Engineer: The target is a GIN domain-containing protein from Pseudanabaena, and the binder is a 69-residue minibinder.

Target sequence: MTTFSTISFKSVGKLKIQQTGKESLTIIADENILPILQSQISDQILYISNENNSSINPSKPIEFIVEVKNLENLETKAVGSIEVKDIQGKRLSISLDGVGNVAIAGNVDVLDLDLSGVGSFNGEELKARQATVRNKGVGSALVNVSEQLDASVSGIGSIEYIGSPQVSKSVKGLGEIKKRI

Starting binder, the first reference: MKKLGKMILEIGGKPVTVIEYKNFYRIELEDDGDLISFNLNPIQFDAFLKYVKKNYPDSKLLSYERYPQ

Predicted starting complex, target first:
Amino acid sequence: MTTFSTISFKSVGKLKIQQTGKESLTIIADENILPILQSQISDQILYISNENNSSINPSKPIEFIVEVKNLENLETKAVGSIEVKDIQGKRLSISLDGVGNVAIAGNVDVLDLDLSGVGSFNGEELKARQATVRNKGVGSALVNVSEQLDASVSGIGSIEYIGSPQVSKSVKGLGEIKKRI
Amino acid sequence: MKKLGKMILEIGGKPVTVIEYKNFYRIELEDDGDLISFNLNPIQFDAFLKYVKKNYPDSKLLSYERYPQ
Repeated sequence: MTTFSTISFKSVGKLKIQQTGKESLTIIADENILPILQSQISDQILYISNENNSSINPSKPIEFIVEVKNLENLETKAVGSIEVKDIQGKRLSISLDGVGNVAIAGNVDVLDLDLSGVGSFNGEELKARQATVRNKGVGSALVNVSEQLDASVSGIGSIEYIGSPQVSKSVKGLGEIKKRI
Repeated sequence: MKKLGKMILEIGGKPVTVIEYKNFYRIELEDDGDLISFNLNPIQFDAFLKYVKKNYPDSKLLSYERYPQ
């Protein structure tokens, strides 16, 4: 039985997600910070956020460790890093905002990636058969695609890809879309 | 590579270090003991600052330092 397959993360610190076949959330933070952090499950979405969307300045890093049975959607607005490991699934939809770096590893049939923030997305170890990638932000995205890539840049970022997919490109900005050599 | 300046911003409550070089800026932040970083050319850096002002209006400059030439 799965209680969530979507994660909505709006906070600060390091988010680690791993597909393990279990569902859990562990938050490691200073004891004065823990009461400000909120989490709840509603309509199969795990929400993680700050109380009243307030800024926080912890004396130590905040770490969020999430185990999932499967992950279908990841929506973030965060300052820090996001690591996702061992994804195996049919579809994965990712919407990234905020400032920092994201790395995702696994295998999916279809990847939908929407980038609006600043930083880098490293999908070198995320093998997708088909992908749609929209970079509306600042920074770079690296994706690993085998059959079909629909890629667009409407910001000042870039999209690089590994593999030899059929590629459909659209550039409405100062960025580029190119194969990694 | 010669550092020209260093700025520390608070973005979303987190210190973010900006190191200025001649042709690019390096953005660094510590996350759970790991240093994460990426580089921005000047056009991307201007866009980064506009993004921060729009999306993190409580952001602020914590320190700023120019290095001697």

Analyst: Every structure and every effect discussed here is computed by a model, and no experiment has tested any of them.

Engineer: The first step makes two changes to the binder, G13N + P15T. Gly13 is in a loop and Pro15 in strand 2. What happens?

Analyst: The pair is predicted to be harmful, so the reference stays. In the reference, binder Gly13 only grazes target Ile56, Asn57 and Pro58, and Pro15 has no steady contact with the target. With Asn13 and Thr15, the model no longer settles on a trustworthy arrangement of the complex. Such slight contacts don't explain the drop, and the two changes can't be separated.

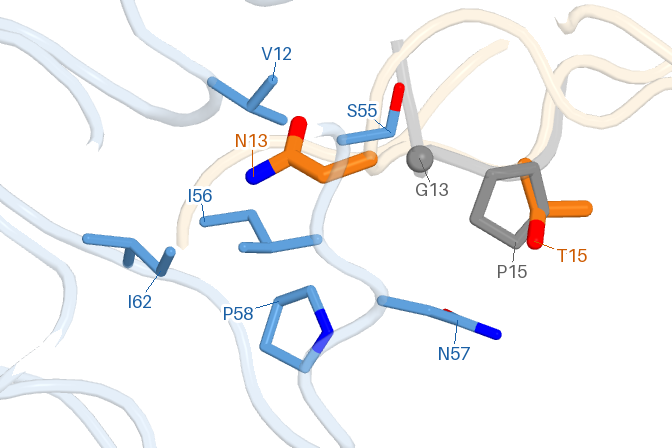
Close-up of G13N + P15T, laid onto the earlier design's pose, with the old side chains in gray, the new ones in orange and target residues Ile56, Asn57 and Pro58 among those in blue. Throughout, dashed lines are the polar contacts of just the one model drawn; the description keeps to bonds found in a majority of the models.

Engineer: Next come four changes to the same reference: K14L + G33N + S37T + Y51L. They fall in strand 2, a loop, strand 4 and helix 1.

Analyst: Predicted affinity falls, and the reference is kept. Binder Tyr51 has the most to lose: it hydrogen-bonds to target Asp97 and to the backbone of Gly98, and its ring lies against Val99, Gly117 and Val118. Binder Lys14 rests on target Val12 and Val79, Ser37 just meets Asn101, and Gly33 has no steady contact. The variant's pose is too uncertain to read new contacts from. Leucine can't form tyrosine's side-chain hydrogen bonds, which may contribute, but four changes share the result.

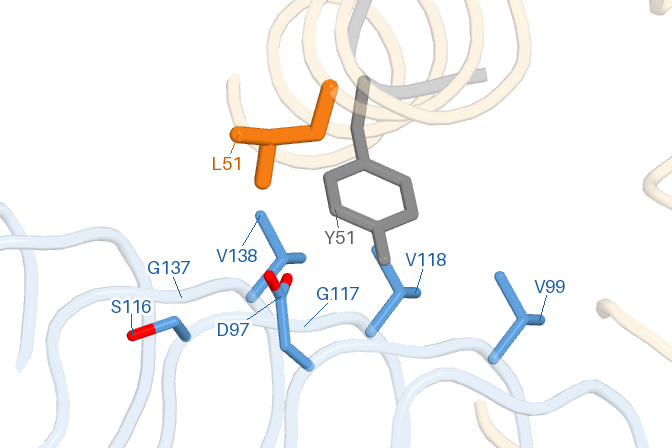
Close-up of Y51L, with target residues Asp97, Val99, Gly117 and Val118 among those drawn.

Engineer: Now a single change in strand 2, P15A.

Analyst: It looks harmless: computed binding stays about level, and the reference doesn't move. Neither Pro15 nor Ala15 touches the target steadily, so a neutral result is no surprise.

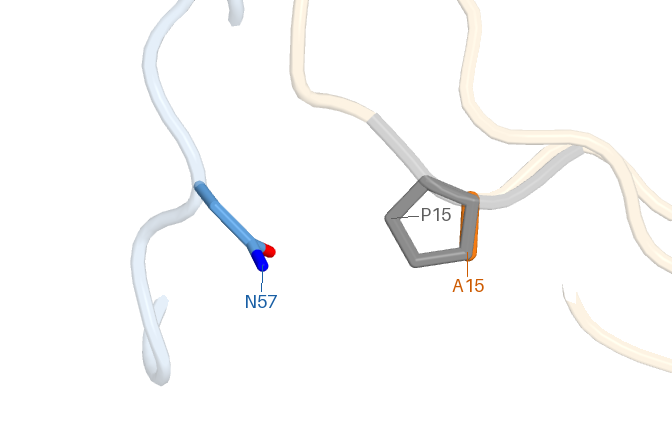
Close-up of P15A, with target residue Asn57 drawn.

Engineer: What about G13I + I43M + A47F + Y51K? Three of these are in helix 1, and only G13I is in a loop.

Analyst: The modelled interface deteriorates, so this set is dropped. In the reference, binder Ile43 packs against target Ile156 and Leu174, Ala47 lightly meets Val138 and Ile156, and Tyr51 holds its site around Asp97. The model offers no reliable placement for the variant. Lysine lacks the aromatic ring that covers Val99 and Val118, a possible cost, though the blame can't be assigned within the set.

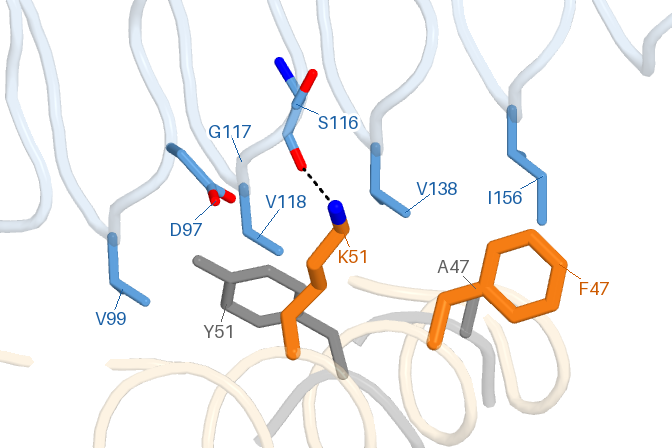
Close-up of Y51K and A47F, with target residues Asp97, Val99, Val118, Val138 and Ile156 among those drawn.

Engineer: Another four: G13N + L29V + D32R + Y51W. Leu29 is in strand 3 and Asp32 in the loop after it.

Analyst: A large predicted loss, and the reference holds. Binder Asp32 lies against target Lys14, with the like-charged Glu63 close by, while Leu29 only skims Val79 and Gly80. None of the new side chains gets a dependable position. Arg32 would bring a positive charge towards Lys14, which may hurt, but this step doesn't isolate it from the loss of Tyr51.

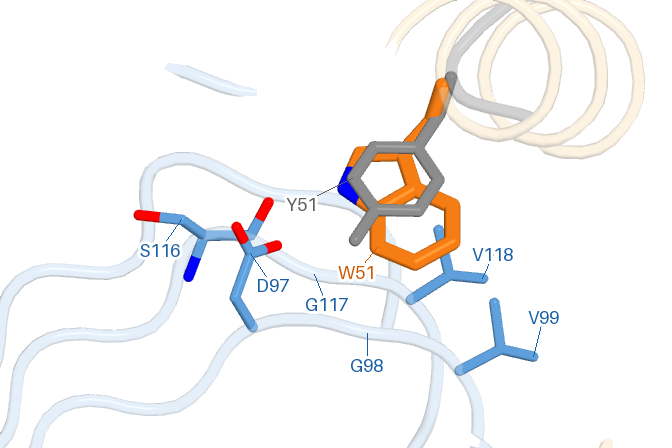
Close-up of Y51W, laid onto the earlier design's pose, with target residues Asp97, Gly98, Val99, Gly117 and Val118 among those drawn.

Engineer: Then one change on its own, F38Y, in strand 4. It adds only a hydroxyl group.

Analyst: Even so, it is predicted to be harmful, and the reference keeps Phe38. That phenylalanine packs on target Gly100, Val118 and Gly119; with tyrosine, the pose loses its certainty. The likely problem is a polar group added to a nonpolar contact. As a single change, this one can be judged by itself.

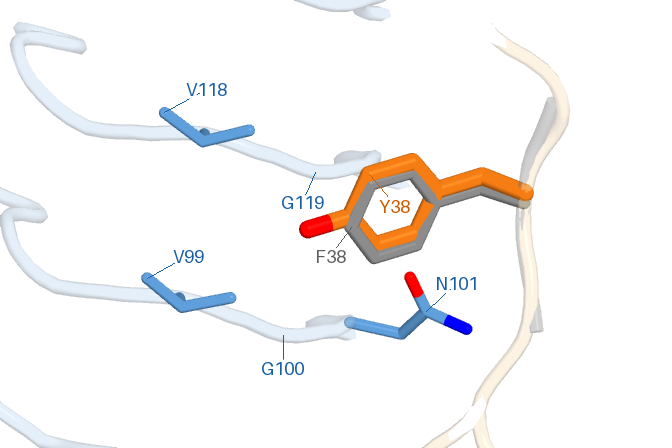
Close-up of F38Y, laid onto the earlier design's pose, with target residues Gly100, Val118 and Gly119 among those drawn.

Engineer: Two changes on neighbouring strands follow: K14V + D31S.

Analyst: Computed binding goes up, and both changes carry forward into a new reference. Binder Val14 keeps the packing on target Val12 and Val79 that Lys14 had. Ser31 keeps a hydrogen bond to Ser81 but gives up Asp31's bonds to the backbone of Lys14 and Ser81. Valine probably suits its valine neighbours better than a charged lysine does, though the pair shares the credit.

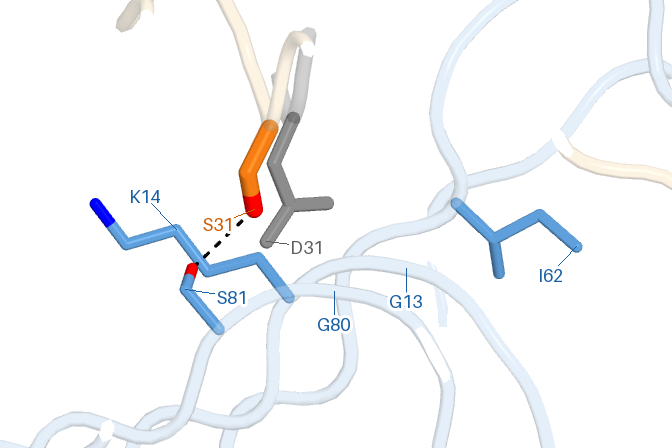
Close-up of D31S, with target residues Lys14, Gly80 and Ser81 among those drawn.

Engineer: With that reference, D32P is tried alone.

Analyst: The predicted gain is large, and Pro32 joins the reference. Asp32 packs on target Lys14 and forms a salt bridge with Lys16, but it also sits near Glu63. Pro32 gives up the salt bridge, still packs on Lys14, adds Pro61, and makes a hydrogen bond to Lys14 through its own backbone. Binder Leu29 now also packs on Val79. Removing the repulsion from Glu63 may well outweigh the lost salt bridge.

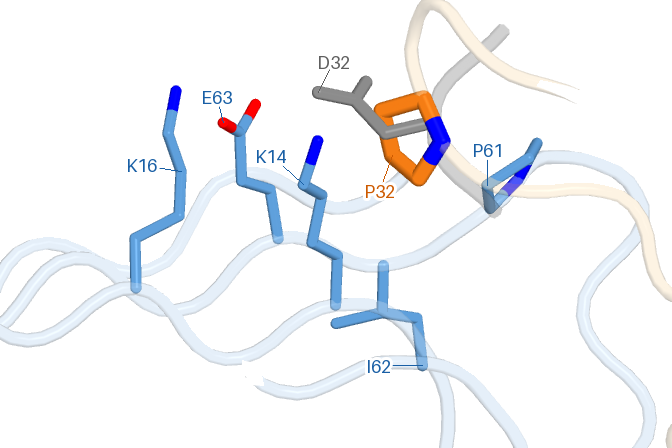
Close-up of D32P, with target residues Lys14, Lys16, Pro61 and Glu63 among those drawn.

Engineer: Next is V16I + Q44M, one in strand 2 and one in helix 1.

Analyst: Predicted affinity barely moves, so the reference is unchanged. Ile16 brushes target Val99 as well as Val79. At position 44, glutamine packs on Val138 and Ile156 and hydrogen-bonds to the backbone of Ile156; methionine packs on Val138 and Gly139 without that bond. Added nonpolar contact may roughly offset the lost hydrogen bond.

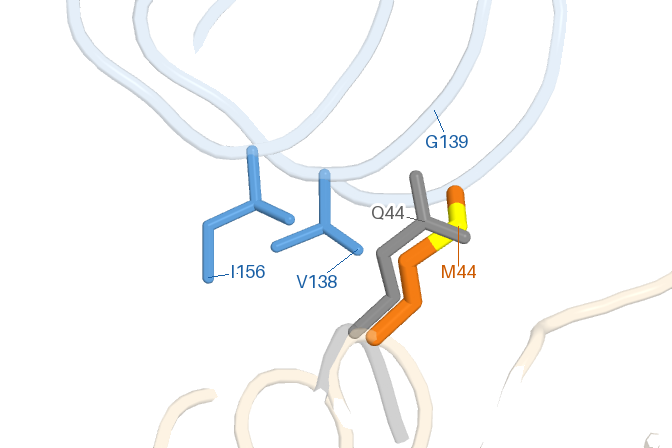
Close-up of Q44M, with target residues Val138, Gly139 and Ile156 drawn.

Engineer: Four changes across the strands now: V14I + L29Q + I36V + F38A.

Analyst: The modelled interface deteriorates badly, and none of them is kept. The reference has binder Val14 on target Val12 and Val79, Leu29 on Val79, Ile36 on Gly80, Ser81 and Asn101, and Phe38 on Gly100, Val118 and Gly119. The variant has no pose worth interpreting. Alanine removes Phe38's whole ring, a plausible cost, but the step can't single it out.

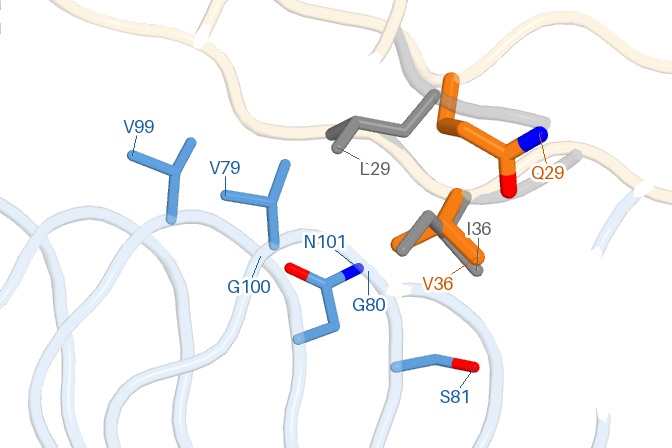
Close-up of I36V and L29Q, laid onto the earlier design's pose, with target residues Val79, Gly80, Ser81 and Asn101 among those drawn.

Engineer: And I36V by itself?

Analyst: That is about neutral in the predictions, and Ile36 stays in the reference. Val36 still packs on target Ser81 and Asn101 but loses Gly80. Elsewhere, Leu29's packing on Val79 and Gln44's hydrogen bond to Ile156 disappear from the model. The smaller side chain seems to be tolerated.

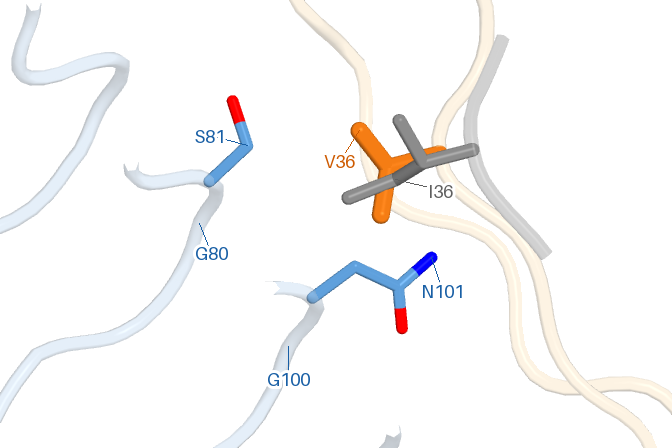
Close-up of I36V, with target residues Gly80, Ser81, Gly100 and Asn101 drawn.

Engineer: Next, E10H + V14I, in strands 1 and 2.

Analyst: A predicted loss, so the reference stands. His10 grazes target Ile56 and Asn57, where Glu10 grazes only Asn57, and Ile14 keeps Val14's packing on Val12 and Val79. The losses lie elsewhere: Ser31's hydrogen bond to Ser81, Pro32's packing on Lys14 and Tyr56's packing on Lys77. Why these two changes would disturb those contacts isn't clear.

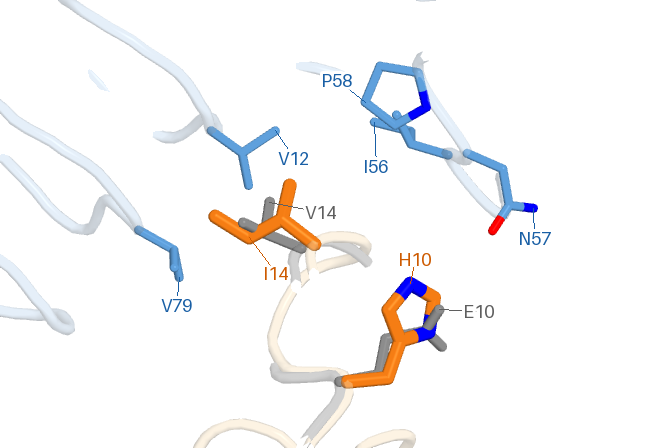
Close-up of V14I and E10H, with target residues Val12, Ile56, Asn57 and Val79 among those drawn.

Engineer: Then V16R + L40N + Q44M + A47D, two in strands and two in helix 1.

Analyst: Predicted affinity falls steeply, and the set is rejected. Binder Val16 and Leu40 make only light contacts, with target Val79 and with Val118 and Val138, while Ala47 packs on Ile156. No convincing pose emerges for the variant. Asp47 would set a charge against nonpolar Ile156, one possible cause among four changes.

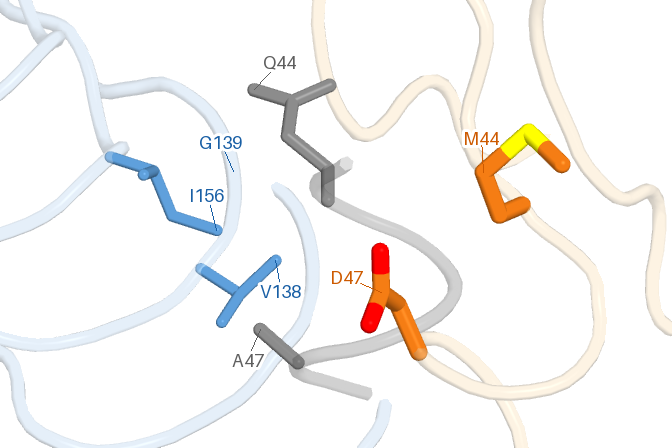
Close-up of Q44M and A47D, laid onto the earlier design's pose, with target residues Val138, Gly139 and Ile156 drawn.

Engineer: I36V returns, now in company: M1E + E10D + E20Q + I36V.

Analyst: Together they are predicted to be helpful, and all four enter the reference. Val36 packs on target Ser81, Gly100 and Asn101, and Leu29 shifts from Val79 to Gly80. Asp10 only grazes Asn57, as Glu10 does, and positions 1 and 20 have no steady contact before or after. The contacts don't account for the gain, and I36V alone is neutral in the earlier reference, so the credit stays with the group.

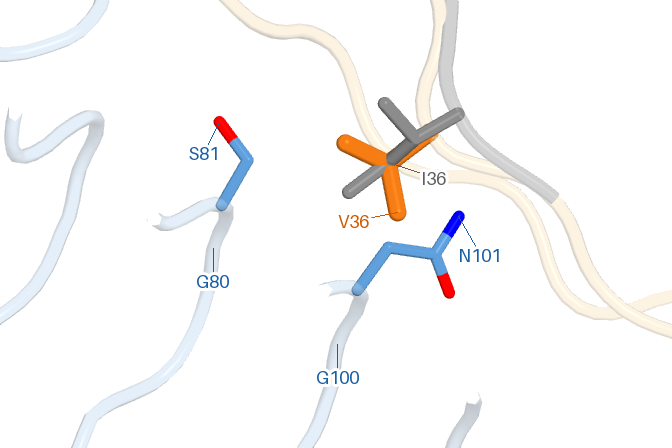
Close-up of I36V, with target residues Gly80, Ser81, Gly100 and Asn101 drawn.

Engineer: What does V16M + D58E do, in strand 2 and a loop?

Analyst: It is predicted to be harmful, and the reference is retained. Met16 packs on target Val79 and Val99, where Val16 only skims Val79, and Glu58 lightly meets Ser55. Meanwhile Tyr56 loses its packing on Lys77. More contact at one position evidently doesn't guarantee a better prediction, and the contacts don't settle which change matters.

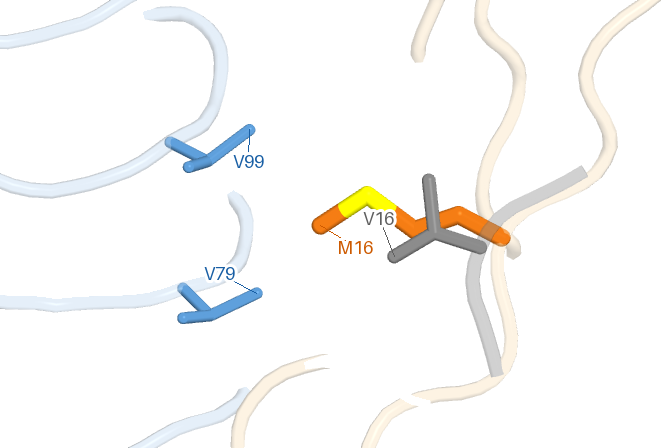
Close-up of V16M, with target residues Val79 and Val99 drawn.

Engineer: Which design comes out best?

Analyst: The current reference, which carries M1E, E10D, K14V, E20Q, D31S, D32P and I36V. Its predicted gain over the start is large, and its modelled interface is confident.

Best design: EKKLGKMILDIGGVPVTVIQYKNFYRIELESPGDLVSFNLNPIQFDAFLKYVKKNYPDSKLLSYERYPQ

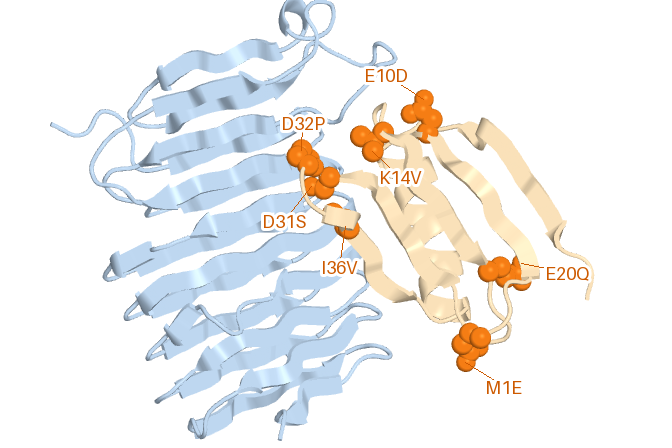
The whole final complex, with the target in pale blue, the binder in pale orange and the side chains that differ from the start as orange spheres.

Engineer: So what does this target want from a binder?

Analyst: The predictions favor a nonpolar core edged with a few well-placed polar contacts. At position 38, keep phenylalanine against target Gly100, Val118 and Gly119; tyrosine alone is predicted to hurt. At 32, proline is the clearest gain, beside Lys14 and Pro61, while aspartate sits close to Glu63. Valine at 14 suits Val12 and Val79, and serine at 31 keeps a bond to Ser81, though those two arrive together. Position 36 accepts isoleucine or valine.

On the helix, Tyr51 combines an aromatic surface with hydrogen bonds to Asp97 and Gly98. Leucine, lysine and tryptophan there appear only in losing groups, so the case for tyrosine is strong but not isolated. Ile43, Ala47 and Phe48 supply nonpolar contact, and position 47 is best left small and uncharged, with the same caution. Gln44 bonds to the backbone of Ile156, yet methionine may be tolerated. Asp34, never varied, pairs its charge with Lys14.

What to avoid is polarity added to the nonpolar core, negative charge near Glu63, and many changes at once at positions that carry the interface.